User: The target is a helix-turn-helix protein from Dermacoccaceae.

Target sequence: MKTSKAAAPSESAVARLIGESRLMVLVAAQQPRTTSELADACFMSAPSASRHAAVLREAGLISSTRCGQTVVHAMTQLGALLLCGMNGC

Starting nanobody, numbered sequentially: QVQLQESGGGLVQAGGSLRLSCAVSGSVRRIMVLDWYRQAPGKQRELVASLGTGGNTYYADSVKGRFTITRDNAKNTVYLQMNSLKPEDTAVYYCHALVILPGPPLRFGSYWGQGTQVTVSS

Modelled complex:
């Protein structure tokens, strides 16, 4: 079940704060994804997605966990709170 | 408002095939990802197949070579062709879309279908 939320101003402000490309990476990380999966979802190169993921990780908005030979990125609780007005948390 | 509606599930014997469909309705600016997930009783929901905006695909190892995800942009419909089905493929299959909503401003939506049951008998 999905409910609509009045989140437009928060999304616009977050996009102006961190950039649209980086916000797309944060949104894609709501489900655990590898760097290549983030890049594909966000229509960008793997190096670009990696750079955005690194900044988001350092800011505490995603976590990155090495599982064998891959790194999986997932949104943290802090990241979810940032998106709250956008996704209706 | 975006809605996803799955169809094509059912009962099939092992070795058989099914084609799942997911119709995406409503206004979107851009589709970022279209996915198929499945959830068997007592198990966690797992990603089965994904189709990114650039056309890149991903498949879980357990289905690679047997399942194919495709999209018909004219009908705004994503498909999952499931061949050589096994009893362990039995699950409720869910369509999922991550989209950019019409704007400005930039807005996102994450939408799920209600699921369609796939049962593979021995």
């Amino acid at each position: 079940m999905k409910t609509s939320k009045a989140a437009a101003p928060s999304e616009s402000a977050v996009a102006r704060l961190i950039g649209e490309s980086r916000l797309m990476v944060l949104v894609a990380a709501q489900q655990p994804r590898t760097t290549s999966e983030l890049a594909d979802a966000c229509f960008m190169s793997a190096p670009s997605a990696s750079r955005h993921a690194a900044v988001l990780r350092e800011a505490g908005l995603i976590s990155s966990t090495r599982c064998g030979q891959t790194v999986v990125h997932a949104m943290t609780q802090l990241g979810a709170l940032l998106l709250c007005g956008m996704n209706g948390c | 408002q975006v809605q996803l509606q799955e169809s094509g599930g059912g009962l099939v014997q092992a070795g058989g095939s099914l084609r799942l469909s997911c119709a995406v309705s409503g206004s979107v600016r851009r589709i970022m990802v279209l996915d198929w997930y499945r959830q068997a009783p007592g198990k966690q929901r797992e990603l089965v197949a994904s189709l990114g905006t650039g056309g890149n695909t991903y498949y879980a190892d357990s289905v690679k070579g047997r399942f194919t995800i495709t999209r018909d942009n004219a009908k705004n419909t994503v498909y999952l062709q499931m061949n050589s089905l096994k009893p362990e493929d039995t699950a409720v299959y869910y369509c999922h879309a991550l989209v950019i909503l019409p704007g400005p401003p930039l807005r996102f939506g994450s939408y799920w279908g209600q699921g369609t049951q796939v049962t593979v008998s021995s």

Advisor: All structures and binding outcomes here are computational estimates, and none has been measured.

User: What does N56Y+L106R do to the nanobody?

Advisor: The calculation disfavors it. In the baseline, CDR2's N56 hydrogen-bonds to the target's D40, and CDR3's L106 rests against the target's E20. Arginine might seem a natural partner for glutamate, but this design cannot be placed reliably, and either edit could be responsible.

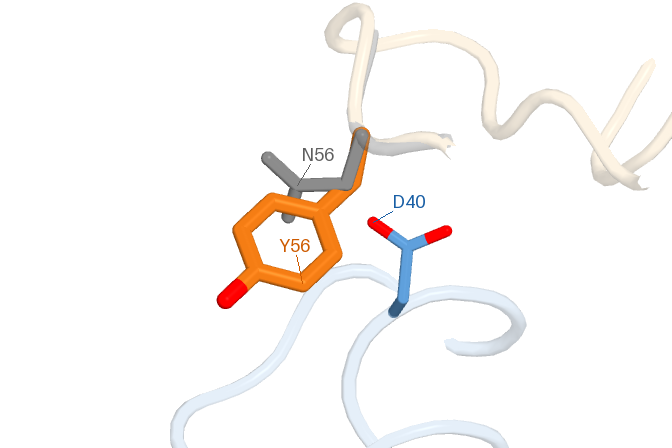
N56Y near the target's D40, overlaid on the baseline pose, with the old side chain gray, the new one orange and target residues blue. These views use one predicted model apiece and draw its polar contacts as dashes; some don't hold up in repeat predictions, and the text doesn't count them.

User: What about F108V in CDR3?

Advisor: It is a poorer predicted binder. The baseline's F108 lies on a hydrophobic patch of target helix formed by L23, M24 and V27. With valine, no dependable binding mode emerges, probably because it is too short to cover that patch.

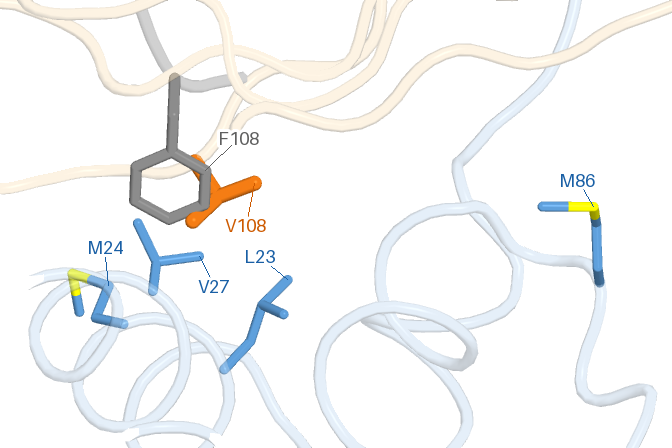
F108V beside the target's L23, M24, V27 and M86.

User: And I100V+R107S, in the same loop?

Advisor: Predicted binding is about the same, so the baseline stays. Binder residue 100 only grazes the target's M24 either way, while serine gives up most of R107's contact with the target's E11. Neither original side chain seems essential here.

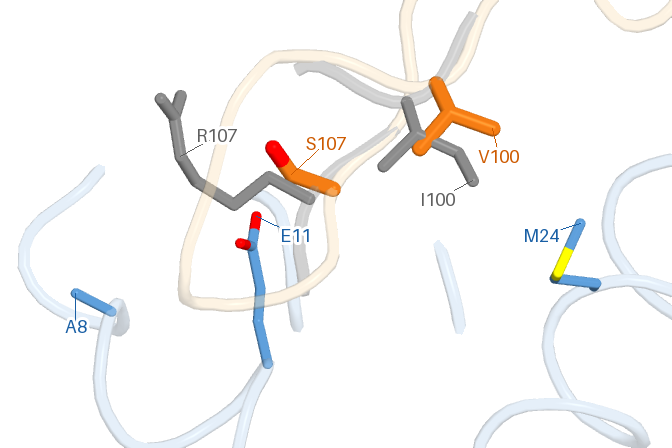
R107S and I100V with the target's A8, E11 and M24.

User: How does G52D fare?

Advisor: The calculation disfavors it. The backbone of G52, in CDR2, hydrogen-bonds to the target's D40. The new pose is uncertain, but aspartate would put one negative charge beside another, so repulsion is a plausible cause.

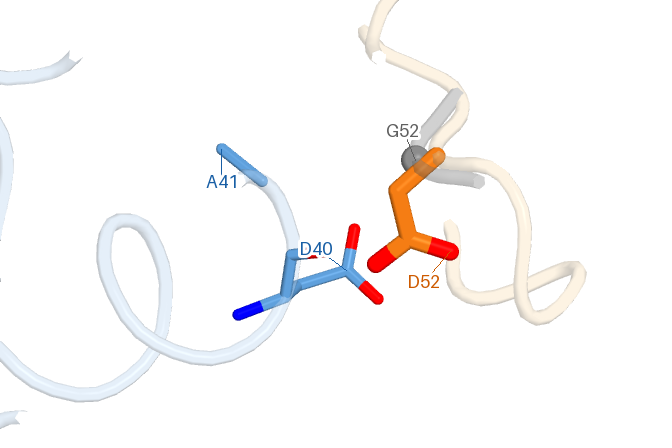
G52D overlaid on the baseline pose, near the target's D40 and A41.

User: What happens with G54D+Y58H?

Advisor: This is a poorer predicted binder, with no trustworthy pose. In the baseline's CDR2, G54 brushes the target's D40 and F43, and Y58 brushes its E37. Another carboxylate near D40 may be unwelcome, though the edits cannot be separated.

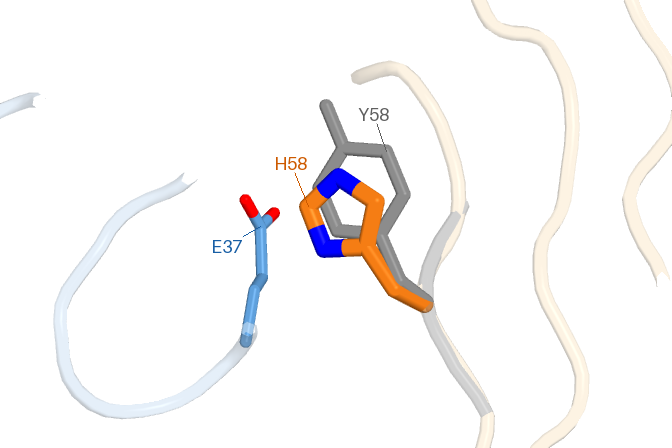
Y58H overlaid on the baseline pose, near the target's E37.

User: What does V33I do in CDR1?

Advisor: The calculation rates it level with the baseline. Isoleucine keeps valine's contact with the target's A41 and also reaches its A28 and R33. The binder's S50 gains a hydrogen bond to that arginine, but its L98 loses the target's A28. The changes may cancel, and the edit is not kept.

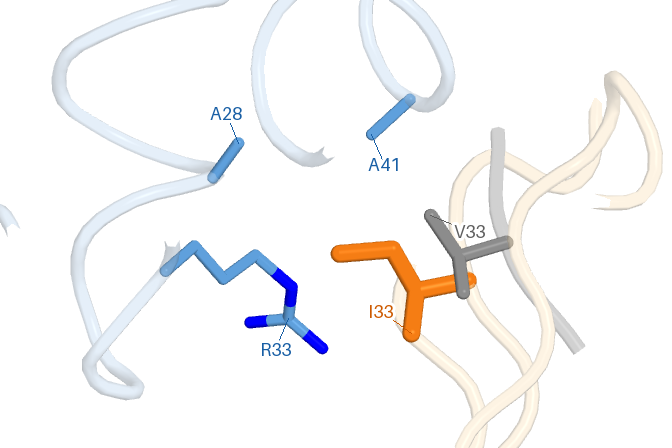
V33I among the target's A28, R33 and A41.

User: And G54A?

Advisor: Predicted binding hardly changes. Alanine's backbone hydrogen-bonds to the target's D40, which glycine only skimmed, and the binder's F108 gains a backbone bond to the target's E11. These additions bring no clear benefit, so the baseline stands.

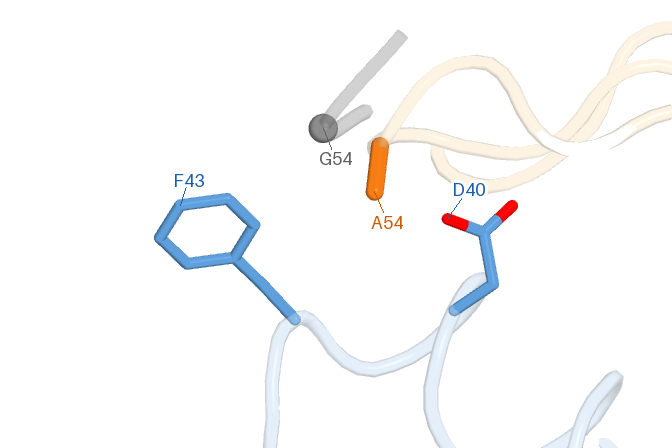
G54A beside the target's D40 and F43.

User: What about N56H?

Advisor: It is strongly favored by the calculation and becomes the baseline. Asparagine engaged only the target's D40, whereas histidine lies across S36, E37 and D40 and bonds to D40 through its backbone. The binder's G55 and F108 add backbone bonds to the target's D40 and E11, although a little packing on its A28 is lost. A flat, polar ring probably suits this acidic helix surface, covering more of it and helping to seat CDR2.

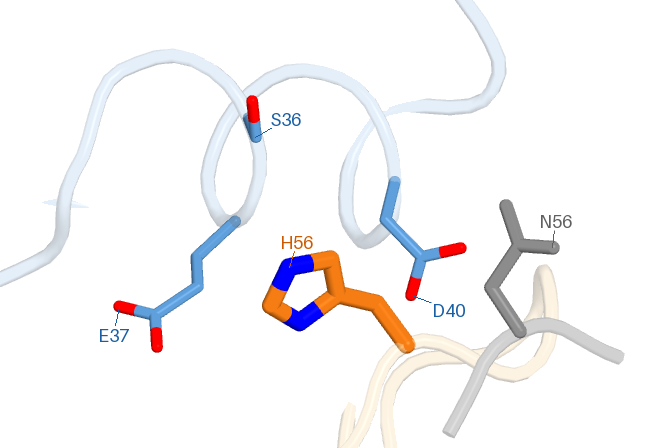
N56H against the target's S36, E37 and D40.

User: How does S50P+F108Y compare with that baseline?

Advisor: It is a much poorer predicted binder, without a reliable pose. The baseline's S50 lightly touches the target's R33, and F108 covers the target's hydrophobic patch. Proline could distort the strand leading into CDR2, or tyrosine's hydroxyl could sit badly among nonpolar groups.

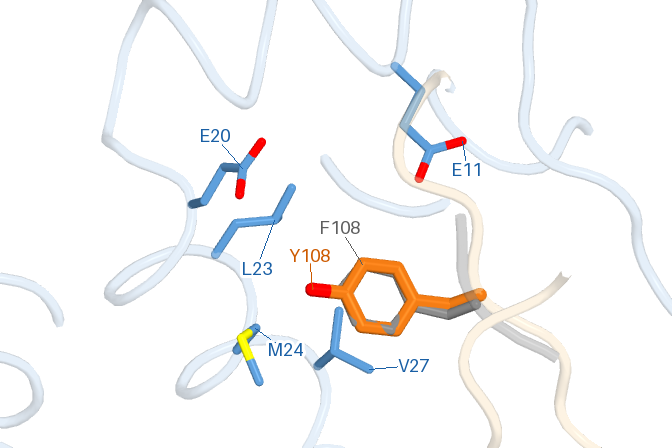
F108Y with the target's E11, E20, L23, M24 and V27.

User: And G52I+H56N?

Advisor: The calculation strongly disfavors it. Isoleucine contacts the target's D40 and A41, which glycine hardly reached, but asparagine gives up histidine's spread over its S36 and E37. The pose shifts, and the binder's T53 and G54 lose backbone bonds to D40. Undoing N56H probably explains much of this, leaving isoleucine's own effect unclear.

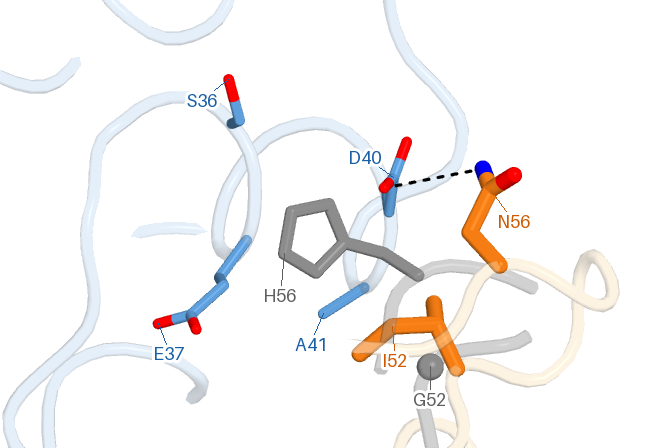
H56N and G52I with the target's S36, E37, D40 and A41.

User: What does S50R+L98Y give?

Advisor: A far poorer predicted binder, which cannot be positioned with confidence. Arginine at binder position 50 might repel the target's R33. In CDR3, L98 sits against the target's V27, where tyrosine might be too bulky. Either or both could matter.

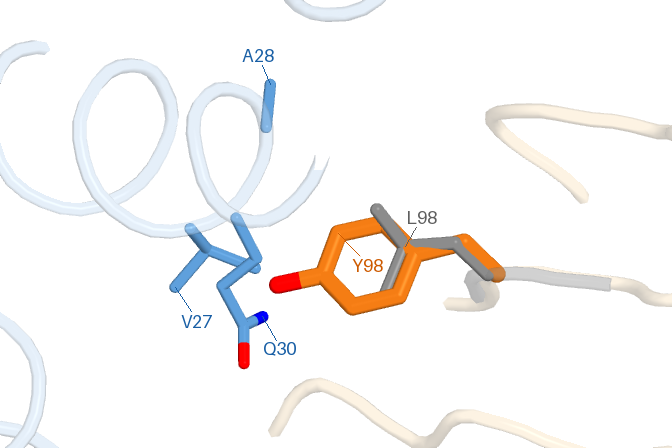
L98Y overlaid on the baseline pose, near the target's V27, A28 and Q30.

User: What about T53S+L106F?

Advisor: The calculation favors it, and both edits enter the baseline. Serine keeps threonine's backbone bond to the target's D40 and its contact with F43, loses A41, and adds a hydrogen bond to D40's backbone. Phenylalanine rests on the target's E20, as leucine did. The binder's M32 also settles against the target's M24 and A41. The extra bond or the broader ring could help, but neither is tested alone.

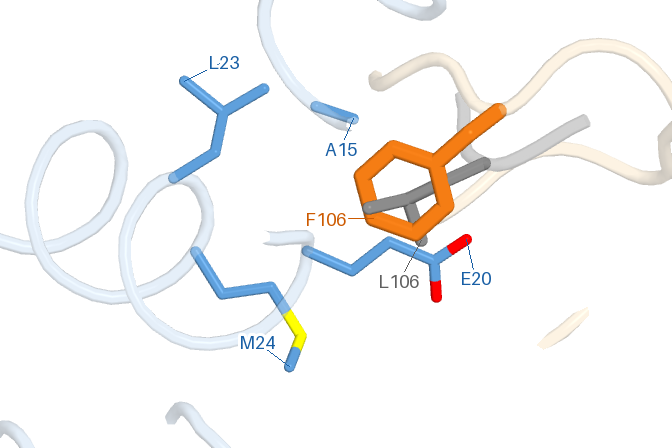
L106F near the target's A15, E20, L23 and M24.

User: And M32L+R107K?

Advisor: This design is strongly disfavored by the calculation, and its placement is uncertain. In the baseline, CDR1's M32 nestles among the target's M24, A41 and F43, while R107 only grazes the target's E11. Since binder position 107 tolerated serine earlier, the likelier cause is branched leucine fitting less well than flexible methionine.

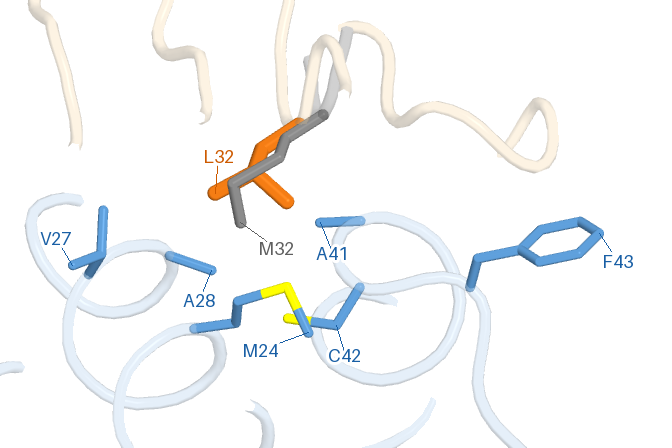
M32L among the target's M24, V27, A28, A41, C42 and F43.

User: How does G52L+F108I fare?

Advisor: It is a better predicted binder and becomes the baseline. Leucine lies against the target's E37, D40 and A41, apparently filling space that glycine left open, though the binder's S53 loses its backbone bond to D40. Isoleucine preserves phenylalanine's contacts with the target's L23, M24 and V27 and the backbone bond to E11, so an aromatic ring seems unnecessary there. The credit belongs to the pair.

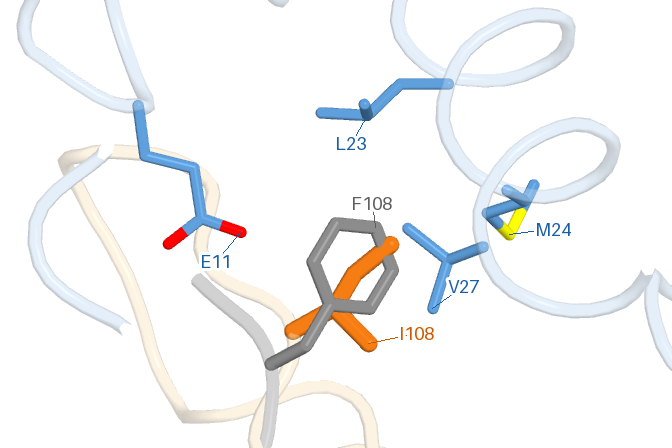
F108I with the target's E11, L23, M24 and V27.

User: What does M32R do?

Advisor: The calculation strongly disfavors it and finds no convincing pose. Methionine occupies a nonpolar niche between the target's M24, A41 and F43, where burying arginine's charge would probably be costly. This single edit shows how sensitive the position is in the predictions.

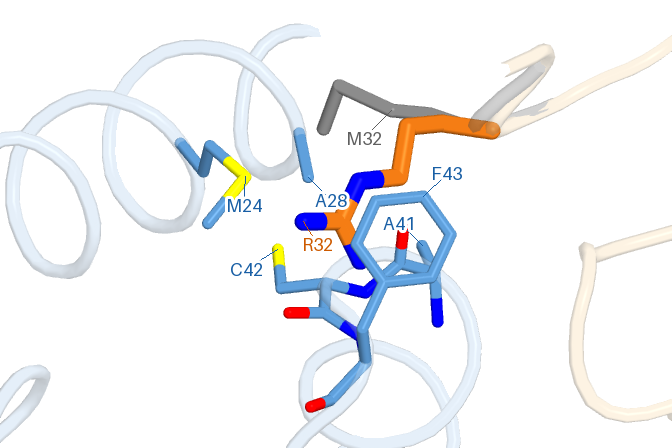
M32R overlaid on the baseline pose, among the target's M24, A28, A41, C42 and F43.

User: And R30K+L52G?

Advisor: It is a poorer predicted binder. In CDR1, lysine leans on the target's F43 just as arginine did. Glycine, however, gives up leucine's contacts with the target's E37 and A41 and only skims D40. That fits a useful role for the binder's L52, although R30K may contribute.

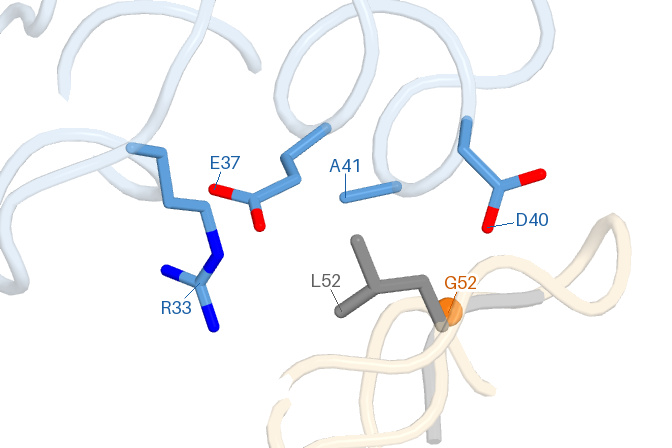
L52G with the target's R33, E37, D40 and A41.

User: What about R30K+F106L?

Advisor: The calculation disfavors it. Lysine again keeps the contact with the target's F43. The baseline's F106 now spans the target's A15, E20, L23 and M24, whereas leucine reaches only E20 and L23. The binder's I100 and I108 also lose the target's M24 and L23, respectively. Thinner hydrophobic coverage is a plausible reason, but R30K, shared with the previous design, could be a cause in both.

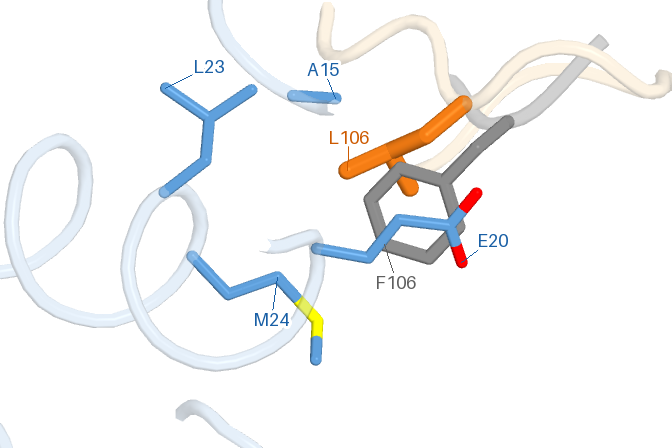
F106L with the target's A15, E20, L23 and M24.

User: Which design comes out best overall?

Advisor: The one carrying G52L+T53S+N56H+L106F+F108I. It is a far better predicted binder than the start, and its interface is modelled with confidence.

Final sequence: QVQLQESGGGLVQAGGSLRLSCAVSGSVRRIMVLDWYRQAPGKQRELVASLLSGGHTYYADSVKGRFTITRDNAKNTVYLQMNSLKPEDTAVYYCHALVILPGPPFRIGSYWGQGTQVTVSS

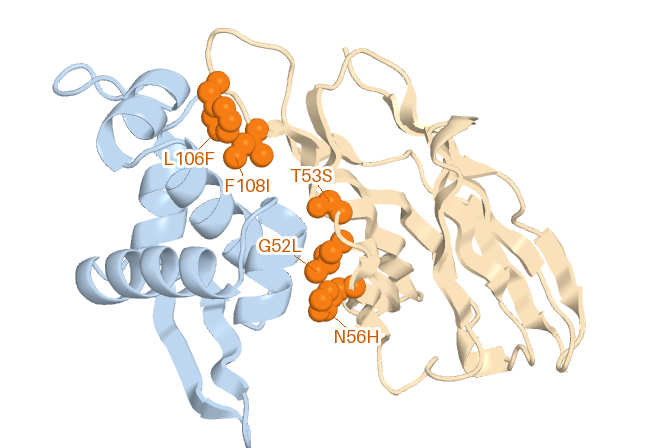
The final complex, with the target pale blue, the binder pale orange and side chains that differ from the start as orange spheres.

User: What does this target want from a binder?

Advisor: The predictions favor covering its acidic and hydrophobic surfaces together. Around the target's D40, they favor CDR2 backbone hydrogen bonds from positions 54 to 56, with histidine at 56 the clearest single gain. Leucine at 52 and a small hydroxyl side chain at 53 also appear to suit this surface, though each arrived with another edit.

Over the target's L23, M24 and V27, they favor substantial nonpolar side chains in CDR3: phenylalanine at 106, isoleucine or phenylalanine at 108, and the original leucine at 98. In CDR1, methionine at 32 fits between the target's M24, A41 and F43, with R30 alongside F43. Binder positions 33, 100 and 107 tolerate the modest changes tried.

The calculations argue against aspartate at binder position 52, arginine at 32 and a side chain as short as valine at 108. Aspartate at 54, leucine at 32, proline or arginine at 50, and tyrosine at 98 or 108 also deserve caution, although each was disfavored only as part of a pair.